Side-chain swaps in a minibinder against a bacterial single-stranded DNA-binding protein

Our target is a bacterial single-stranded DNA-binding protein, with this sequence: MAGLNKVILIGNLGKDPEVRYTPDGTAVATFSIATSDEWSDKNTGEKKERTEWHRIVAFRRLGEICGEYLSKGRQVYIEGRLQTREWDDKEGKKRYTTEIVANQMLMLGPKGSTSTAGSSNYSSGPPTADQSGPQHPEPEDDDIPF

We start from this 75-residue minibinder: SPENEELVAEIRAAMRAIEALLEQDNPEAEREARRILRALARRLGNSALVIVQVNPDGRVRRLRYRKGPDDEEDD

In silico complex, binder last:
């Protein structure tokens, strides 16, 4: 029995996607989306909020479409799988980058209303450590365990 | 929240149904998939939805809905 590796997210883009092409012409789009949790501190009643950033990678036609339709602030639904890459930094230290390889995308948003959209603009952007190492130039059929 | 969980379940059900229909590669199934996407857009209050799905064999399907002048997705 194979394991399950599934990620489902609804969140907002912090910046426009970056789209790159491998030497053999494969599109690779990268972008980050933010999700927020809110709760009240039980002891103080103080409102708390935590924002989590998720690095998304999309290949081939999906990557091209993400670059075409998505932009900073857009709310999206993403399904995909986790993938962690190991790499060495300039000092030889081991670093790890966890990404979500998308296989489904649904662009959301209240375009029909444009009113009262809860502000979830995360202009500070994701941590830059996610750009380290080579871009994902390979679309991988063998890396999809479905 | 319970409302968000129900919304996610509805989106997931629609996405799975559309995926299965688009796998059939015929006009009748595509018409049904577009009907499902339109219904989802109405429930979400969205004026436009774009869905993109990658099948296990690497095939990519795109389906687009836009509210307004009754334009259909032309891909």
């Amino acid at each position: 029995m194979a394991g399950l590796n599934k990620v489902i997210l609804i969140g907002n883009l912090g910046k426009d996607p970056e789209v790159r092409y491998t030497p053999d012409g494969t599109a690779v789009a990268t972008f980050s989306i933010a999700t927020s949790d809110e709760w009240s501190d039980k002891n103080t009643g103080e409102k708390k909020e935590r924002t989590e950033w998720h690095r998304i990678v999309a290949f081939r036609r999906l990557g091209e479409i993400c670059g075409e339709y998505l932009s900073k602030g857009r709310q999206v639904y993403i399904e995909g799988r986790l993938q962690t890459r190991e790499w060495d930094d300039k000092e030889g230290k081991k670093r790890y980058t966890t990404e979500i390889v998308a296989n489904q995308m649904l662009m959301l948003g209240p375009k029909g209303s444009t009113s009262t959209a809860g502000s979830s603009n995360y202009s500070s952007g994701p941590p830059t450590a996610d750009q380290s190492g080579p871009q994902h130039p390979e679309p991988e059929d063998d890396d999809i365990p479905f | 929240s319970p409302e968000n969980e129900e919304l996610v379940a509805e989106i997931r059900a629609a996405m799975r149904a559309i995926e299965a229909l688009l796998e059939q590669d015929n006009p009748e199934a595509e018409r049904e998939a577009r009907r499902i996407l339109r219904a989802l857009a109405r429930r979400l209050g969205n004026s436009a939805l774009v869905i993109v799905q990658v099948n296990p064999d690497g095939r990519v399907r795109r389906l687009r809905y836009r509210k307004g002048p009754d334009d259909e997705e032309d891909d």

Every structure and outcome here comes from comparing computed predictions, and none is measured.

The first mutant makes four swaps: A48E, V50K and I51M on the binder's first strand, and V60T on its second. The old residues have no contacts we can trust, since the starting design cannot be placed reliably on the target. With these swaps in place, predicted binding is far stronger, and this becomes our working design. K50 forms a backbone hydrogen bond with the target's M107 and rests against it and Y69. T60 meets the target's R61, while E48 and M51 only graze the target strand running from M105 to M107. The binder appears to pair with that strand, though no single swap can take the credit.

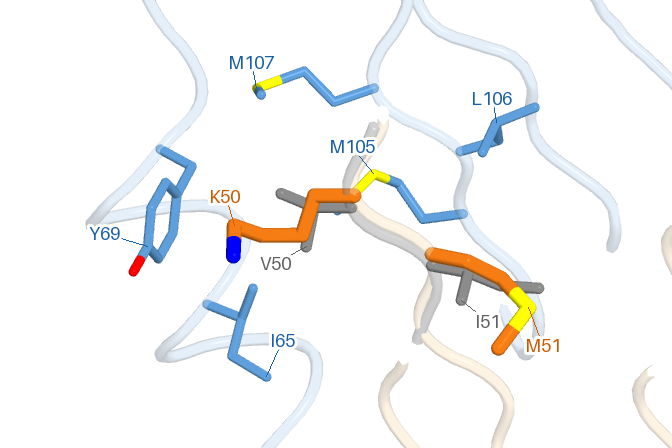
V50K and I51M beside the target's Y69, M105 and M107, with old side chains gray, new ones orange and target residues blue. Only one of the repeated predictions is pictured each time, with dashes for its possible hydrogen bonds; some don't hold up in repeat predictions, and the text doesn't count them.

Next come N46L and M51N. The binder's loop residue N46 lies against the target's G109, and its M51 brushes the target's M105 and L106. Swapping these in is expected to leave a far weaker binder, and we keep the working design. The mutant has no dependable position on the target, so contacts cannot tell us which swap is responsible.

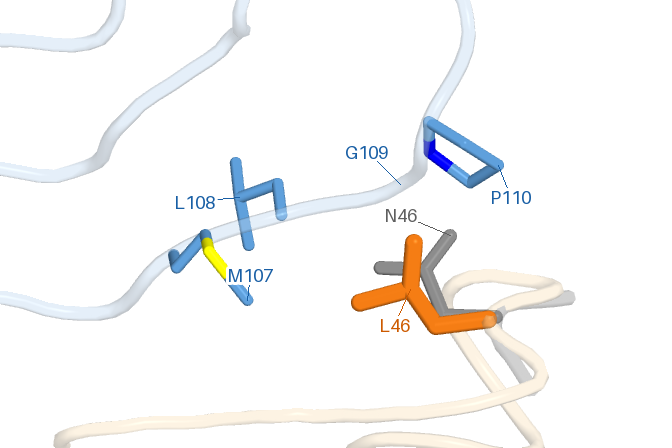
N46L, laid onto the working design's pose, near the target's L108, G109 and P110.

Now take I11G and E19R in the first helix, together with N46D and L49M. On the target, I11 touches Y77, E19 grazes Q104, N46 meets G109, and L49 sits against L106 and L108. Built from the working design, this mutant is predicted to be much the weaker binder. No clear binding arrangement emerges. Glycine removes a hydrophobic side chain and tends to destabilize helices, which makes I11G one plausible cause.

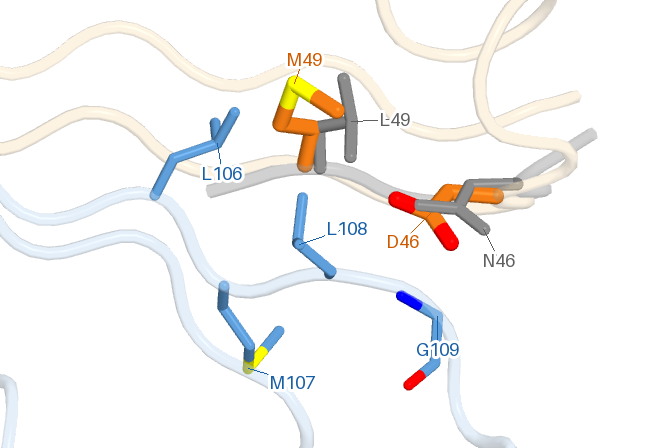
N46D and L49M, overlaid on the working design's pose, with the target's L106, L108 and G109.

We turn to I11V, Q53L, V54A and T60N. Here I11 touches the target's Y77, Q53 hydrogen-bonds to its Q104, and T60 meets its R61. V54 rests on the target's L62 and pairs backbones with its N103. Predicted binding deteriorates sharply against the working design. The complex is again too uncertain to read, although trimming two hydrophobic side chains may cost important packing.

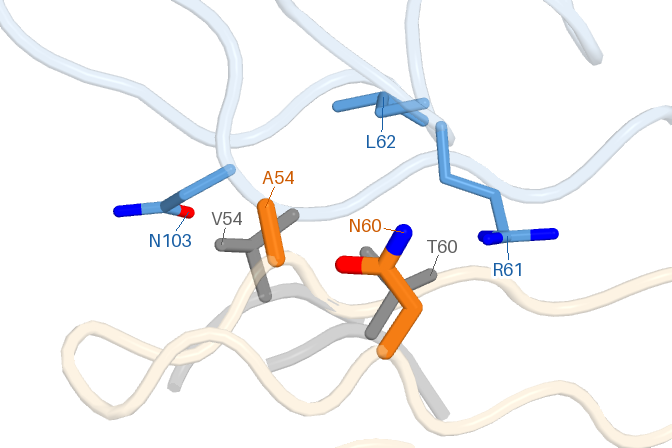
T60N and V54A, placed on the working design's pose, with the target's R61, L62 and N103.

Consider R12V with Q53L. In the first helix, R12 lies against the target's I8 and forms a salt bridge with its E79, while Q53 has that hydrogen bond to the target's Q104. The sequence carrying both is modelled as binding more tightly, and it becomes the working design. Both polar links disappear, but V12 and L53 still contact the target's I8 and Q104, respectively. The binder's I11 gains the target's I10, while its M15 leaves the target's Q104. Perhaps the helix settles better onto the hydrophobic surface, but we cannot separate the two swaps.

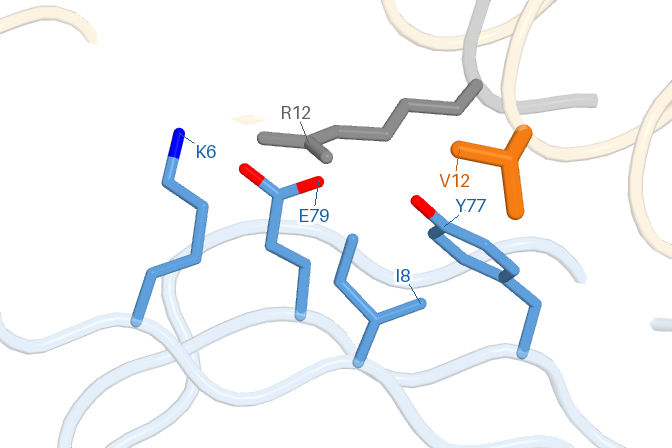
R12V among the target's K6, I8, Y77 and E79.

T60D and R62E put two acids on the second strand. T60 touches the target's R61, and the binder's R62 sits near that same positive charge while leaning on the target's I65. With the acids in place, predicted binding is weaker than for the working design. Both keep the old packing partners, but neither forms a salt bridge, and the binder's V54 stops packing against the target's N103. Complementary charge alone seems insufficient here.

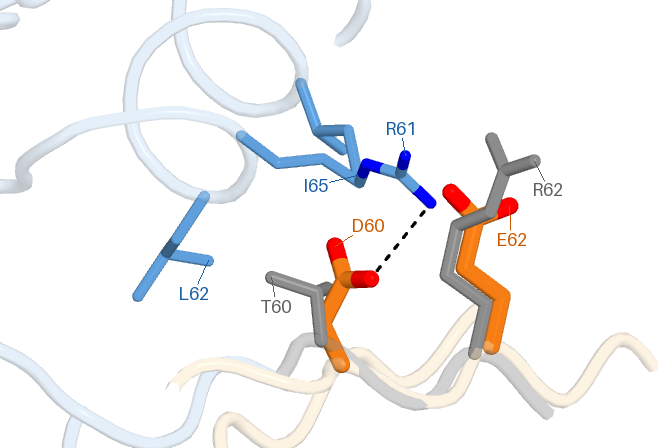
R62E and T60D opposite the target's R61, L62 and I65.

Our next mutant combines E19L, N46L, S47V and T60Q. E19 hydrogen-bonds to the target's Q104, near its negative E79. N46 skims the target loop around G109, S47 has no consistent partner, and T60 meets the target's R61. These swaps should, by prediction, leave a far weaker binder. L46 and V47 do make new contacts along the target loop, and Q60 keeps its neighbour, but L19 has no lasting contact. Losing the hydrogen bond from E19 may be part of the cost.

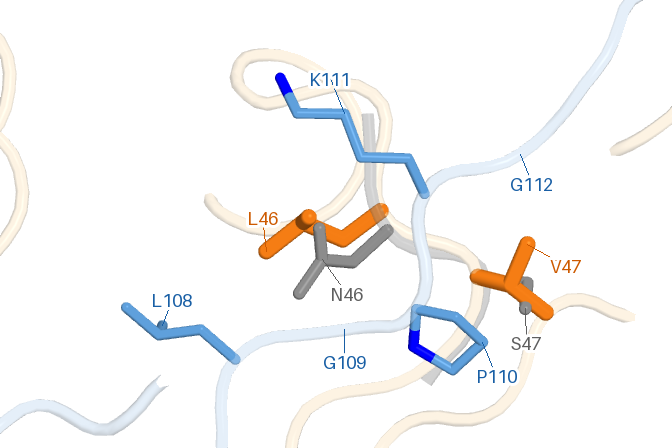
N46L and S47V along target residues L108 to G112, with the old binder laid onto the new pose.

Here is a single swap, M15F, where the helix methionine lies against the target's Y77 and L106. Compared with the working design, the mutant is computed to be by far the weaker binder. F15 keeps both partners and adds the target's Q104, yet the binder's I11 and V12 lose the target's I10 and I8. The rigid ring probably nudges the helix out of place.

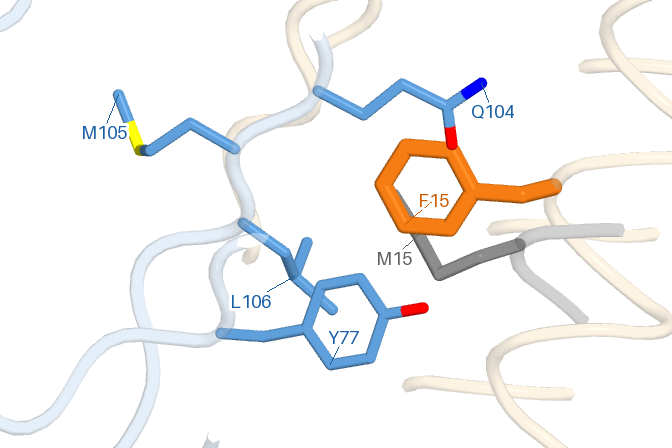
M15F with the target's Y77, Q104 and L106.

K50V restores the starting residue at a strand position where lysine touches the target's Y69 and M107 and bonds to the latter's backbone. Predicted binding improves, and we carry this forward as the working design. V50 preserves those contacts. Nearby, the binder's L44, N46 and S47 engage the target's K111, G109 and P110, respectively, although V12 loses the target's I8. Valine favors strand geometry and suits these nonpolar neighbours, so it may help seat the adjoining loop. Notice that a swap from a successful group can still be worth undoing.

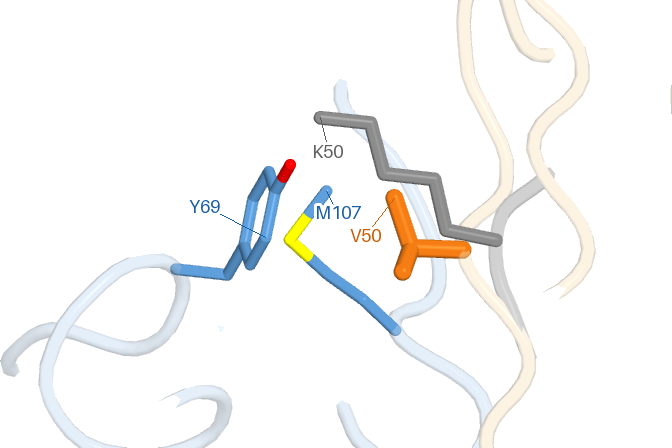
K50V next to the target's Y69 and M107.

Now we try V8F, L49I, M51R and R64M. On the target, V8 touches I10, L49 spans L106 and L108, M51 brushes Q104 through L106, and R64 hydrogen-bonds to Y69. This sequence is predicted to bind more loosely. F8 keeps its partner and R51 bonds to the target's Q104, but I49 loses the target's L108 and M64 only grazes its Y69. Hydrogen bonds to the target's P110 and K111 also vanish, so the losses may simply outweigh the gains.

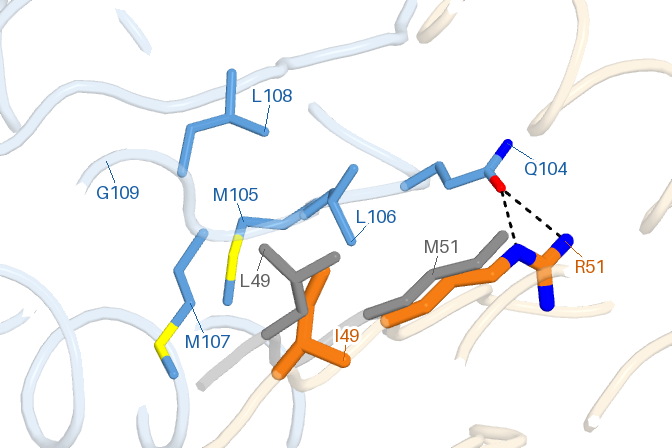
L49I and M51R alongside target residues Q104 to G109.

What about M15R, at the methionine resting on the target's Y77 and L106? With arginine in place, predicted binding is about the same, and the working design keeps methionine. R15 trades that packing for a salt bridge to the target's E79 and a hydrogen bond to its Q104. Meanwhile the binder's R16 loses its own bridge to that glutamate. A flexible side chain seems acceptable here, and the new salt bridge may merely replace the old one.

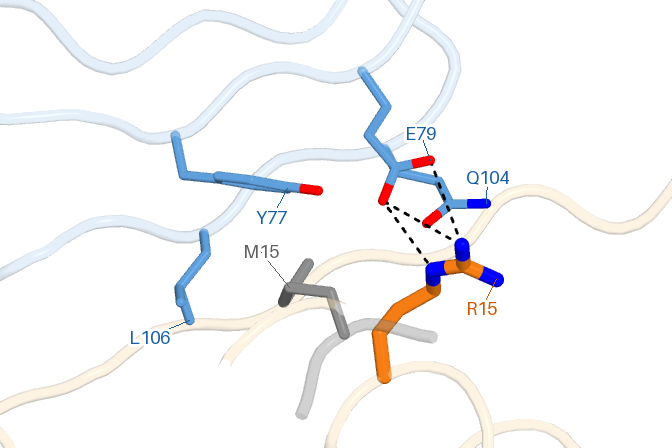
M15R with the target's Y77, E79, Q104 and L106.

M51I and L53Q both lie on the first strand, where M51 lightly touches target residues Q104 to L106 and L53 rests against the target's Q104. Swapping them in is expected to give a weaker binder. Q53 regains its hydrogen bond and I51 makes only glancing contact, while the binder's N46 and S47 lose their hold on the target's G109 and P110. The restored bond apparently fails to compensate for a looser loop.

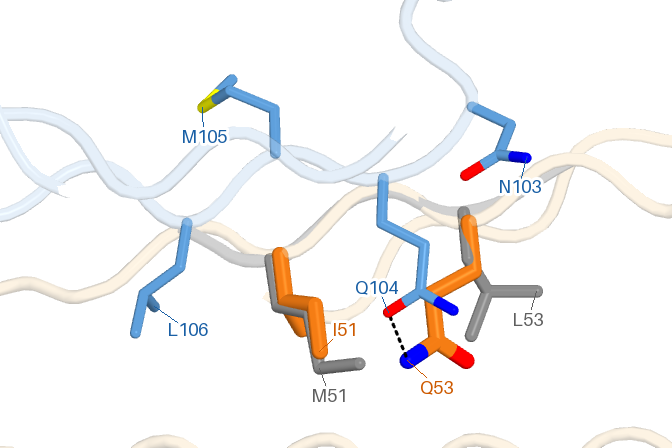
L53Q and M51I facing target residues N103 to L106.

Take R16E, E48I, M51I and T60L together. R16 forms a salt bridge with the target's E79, E48 lies on its M107, M51 skims the same target strand, and T60 meets the target's R61. This mutant is predicted to be far weaker than the working design. It cannot be placed with any certainty. Putting an acid opposite the target's E79 could be costly, though that swap is not tested alone.

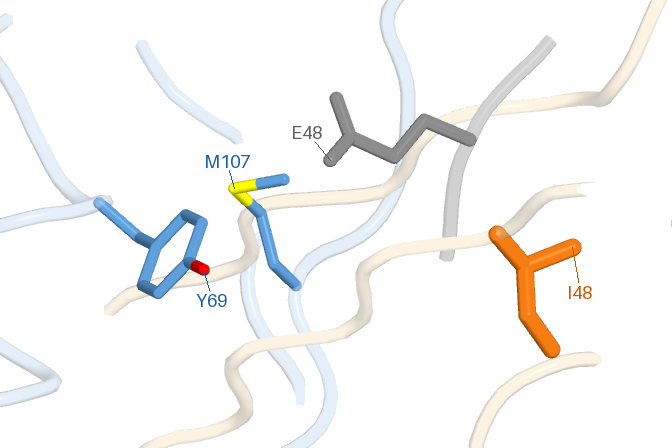
E48I, superimposed on the working design's pose, near the target's Y69 and M107.

L44F changes a second-helix residue whose backbone hydrogen-bonds to the target's K111. Modelled binding declines relative to the working design. F44 only brushes that lysine, and the binder's N46 and S47 lose their contacts with the target's G109 and P110. The bulkier ring likely shifts the loop, so a side chain can matter even when its backbone makes the bond.

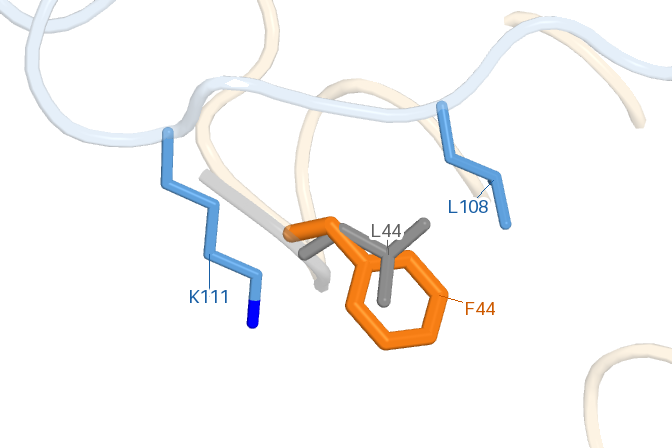
L44F beside the target's L108 and K111.

Another combination is L44Q, E48I, M51I and L53Q. L44 bonds to the target's K111, E48 and L53 rest against the target's M107 and Q104, and M51 makes light contact between them. The resulting sequence is computed to bind far more loosely. It has no convincing placement, leaving us without contacts to explain the drop.

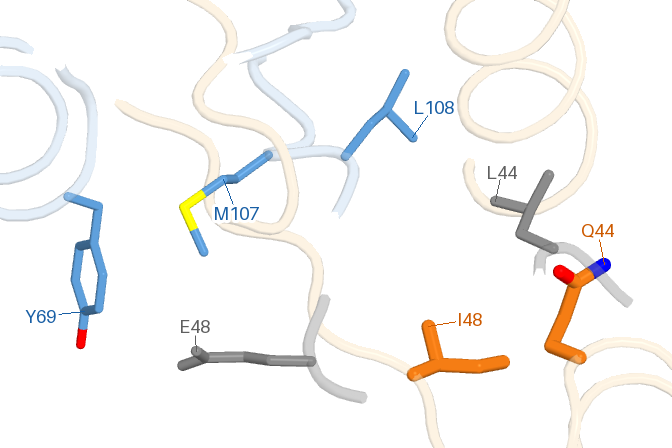
E48I and L44Q, set onto the working design's pose, with the target's Y69, M107 and L108.

Let us look at S47R, L49V, V50I and R64A. On the target, S47 hydrogen-bonds to the backbone of P110, L49 covers L106 and L108, V50 meets Y69 and M107, and R64 bonds to Y69. With these four in place, predicted binding is weaker. I50 keeps valine's contacts, but R47 moves to the target's G112 and S113, V49 scarcely reaches the target, and A64 has no stable partner. Those three look the likelier causes.

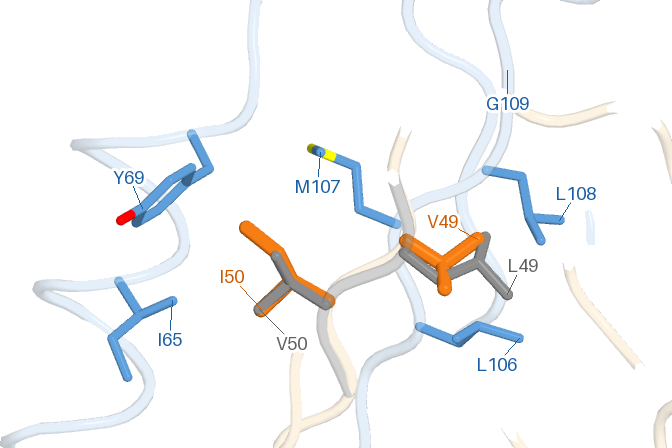
V50I and L49V with the target's Y69, L106, M107 and L108.

Next we have V12R, M15Q, L53Q and R62I. V12 now only grazes the target's Y77, M15 lies on its Y77 and L106, and L53 touches its Q104. The binder's R62 leans on the target's I65 and hydrogen-bonds to its Y69. These swaps are predicted to leave a much weaker binder. R12 sits near the target's positive K6, Q15 gives up the hydrophobic packing, I62 cannot make the bond to tyrosine, and the binder's R16 loses its salt bridge. Several costs probably add up.

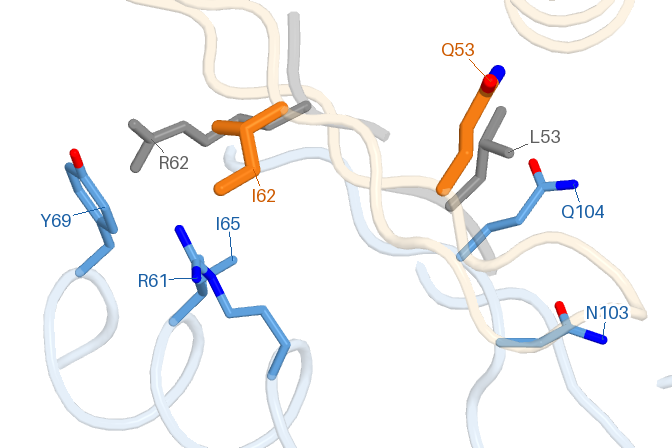
R62I and L53Q with the target's R61, I65, Y69 and Q104.

Now consider E48I alone, replacing the glutamate that lies against the target's M107. Set beside the working design, this mutant is the weaker predicted binder. I48 keeps that contact and even adds a backbone hydrogen bond to the target's G109, so the contacts do not explain the result.

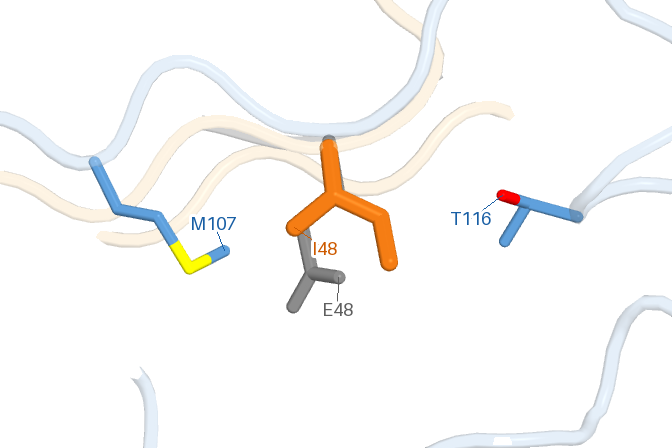
E48I near the target's M107 and T116, with the old binder laid onto the new pose.

The best design overall is therefore the working design reached with K50V. It differs from the start by R12V, A48E, I51M, Q53L and V60T, and is predicted to bind far more strongly, through a confidently modelled interface. Its sequence is: SPENEELVAEIVAAMRAIEALLEQDNPEAEREARRILRALARRLGNSELVMVLVNPDGRTRRLRYRKGPDDEEDD

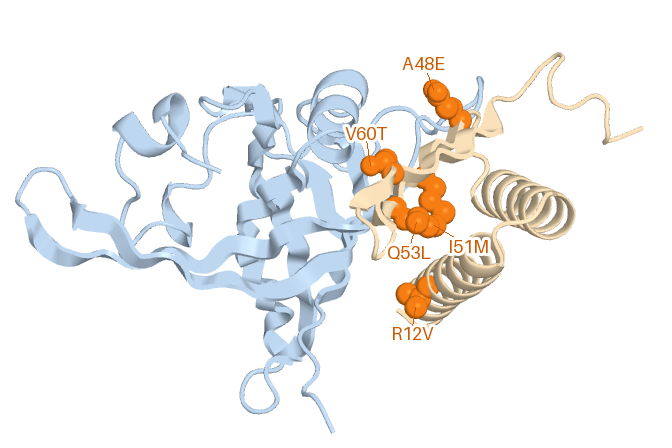
The whole final complex, with the target pale blue, the binder pale orange and side chains that differ from the start as orange spheres.

So what does this target want? The predictions favor a binder strand that pairs with the target's own, with V50, V52 and V54 bonding to the backbone of the target's M107, M105 and N103. These compact hydrophobic side chains also cover the target helix at L62, I65 and Y69. Valine beats lysine at binder position 50, and glutamate beats isoleucine at 48. Leucine at 49 and 53 and methionine at 51 belong to the favored strand too, though their support comes only from grouped swaps.

On the binder's first helix, the predictions favor modest hydrophobic residues at 8, 11 and 12, near the target's I10 and Y77, and a flexible side chain at 15. The binder's R16 and E19 supply polar links to the target's E79 and Q104. On the second strand, T60 meets the target's R61, and arginines at 62 and 64 reach its Y69. Binder residues L44 through S47 hold the target loop from G109 to G112, largely through backbone hydrogen bonds.

The predictions disfavor phenylalanine at binder position 15 or 44, paired acids at 60 and 62, and the tested combinations that shorten I11, L49 or V54. When a swap gains a contact, check what the rest of the interface gives up for it.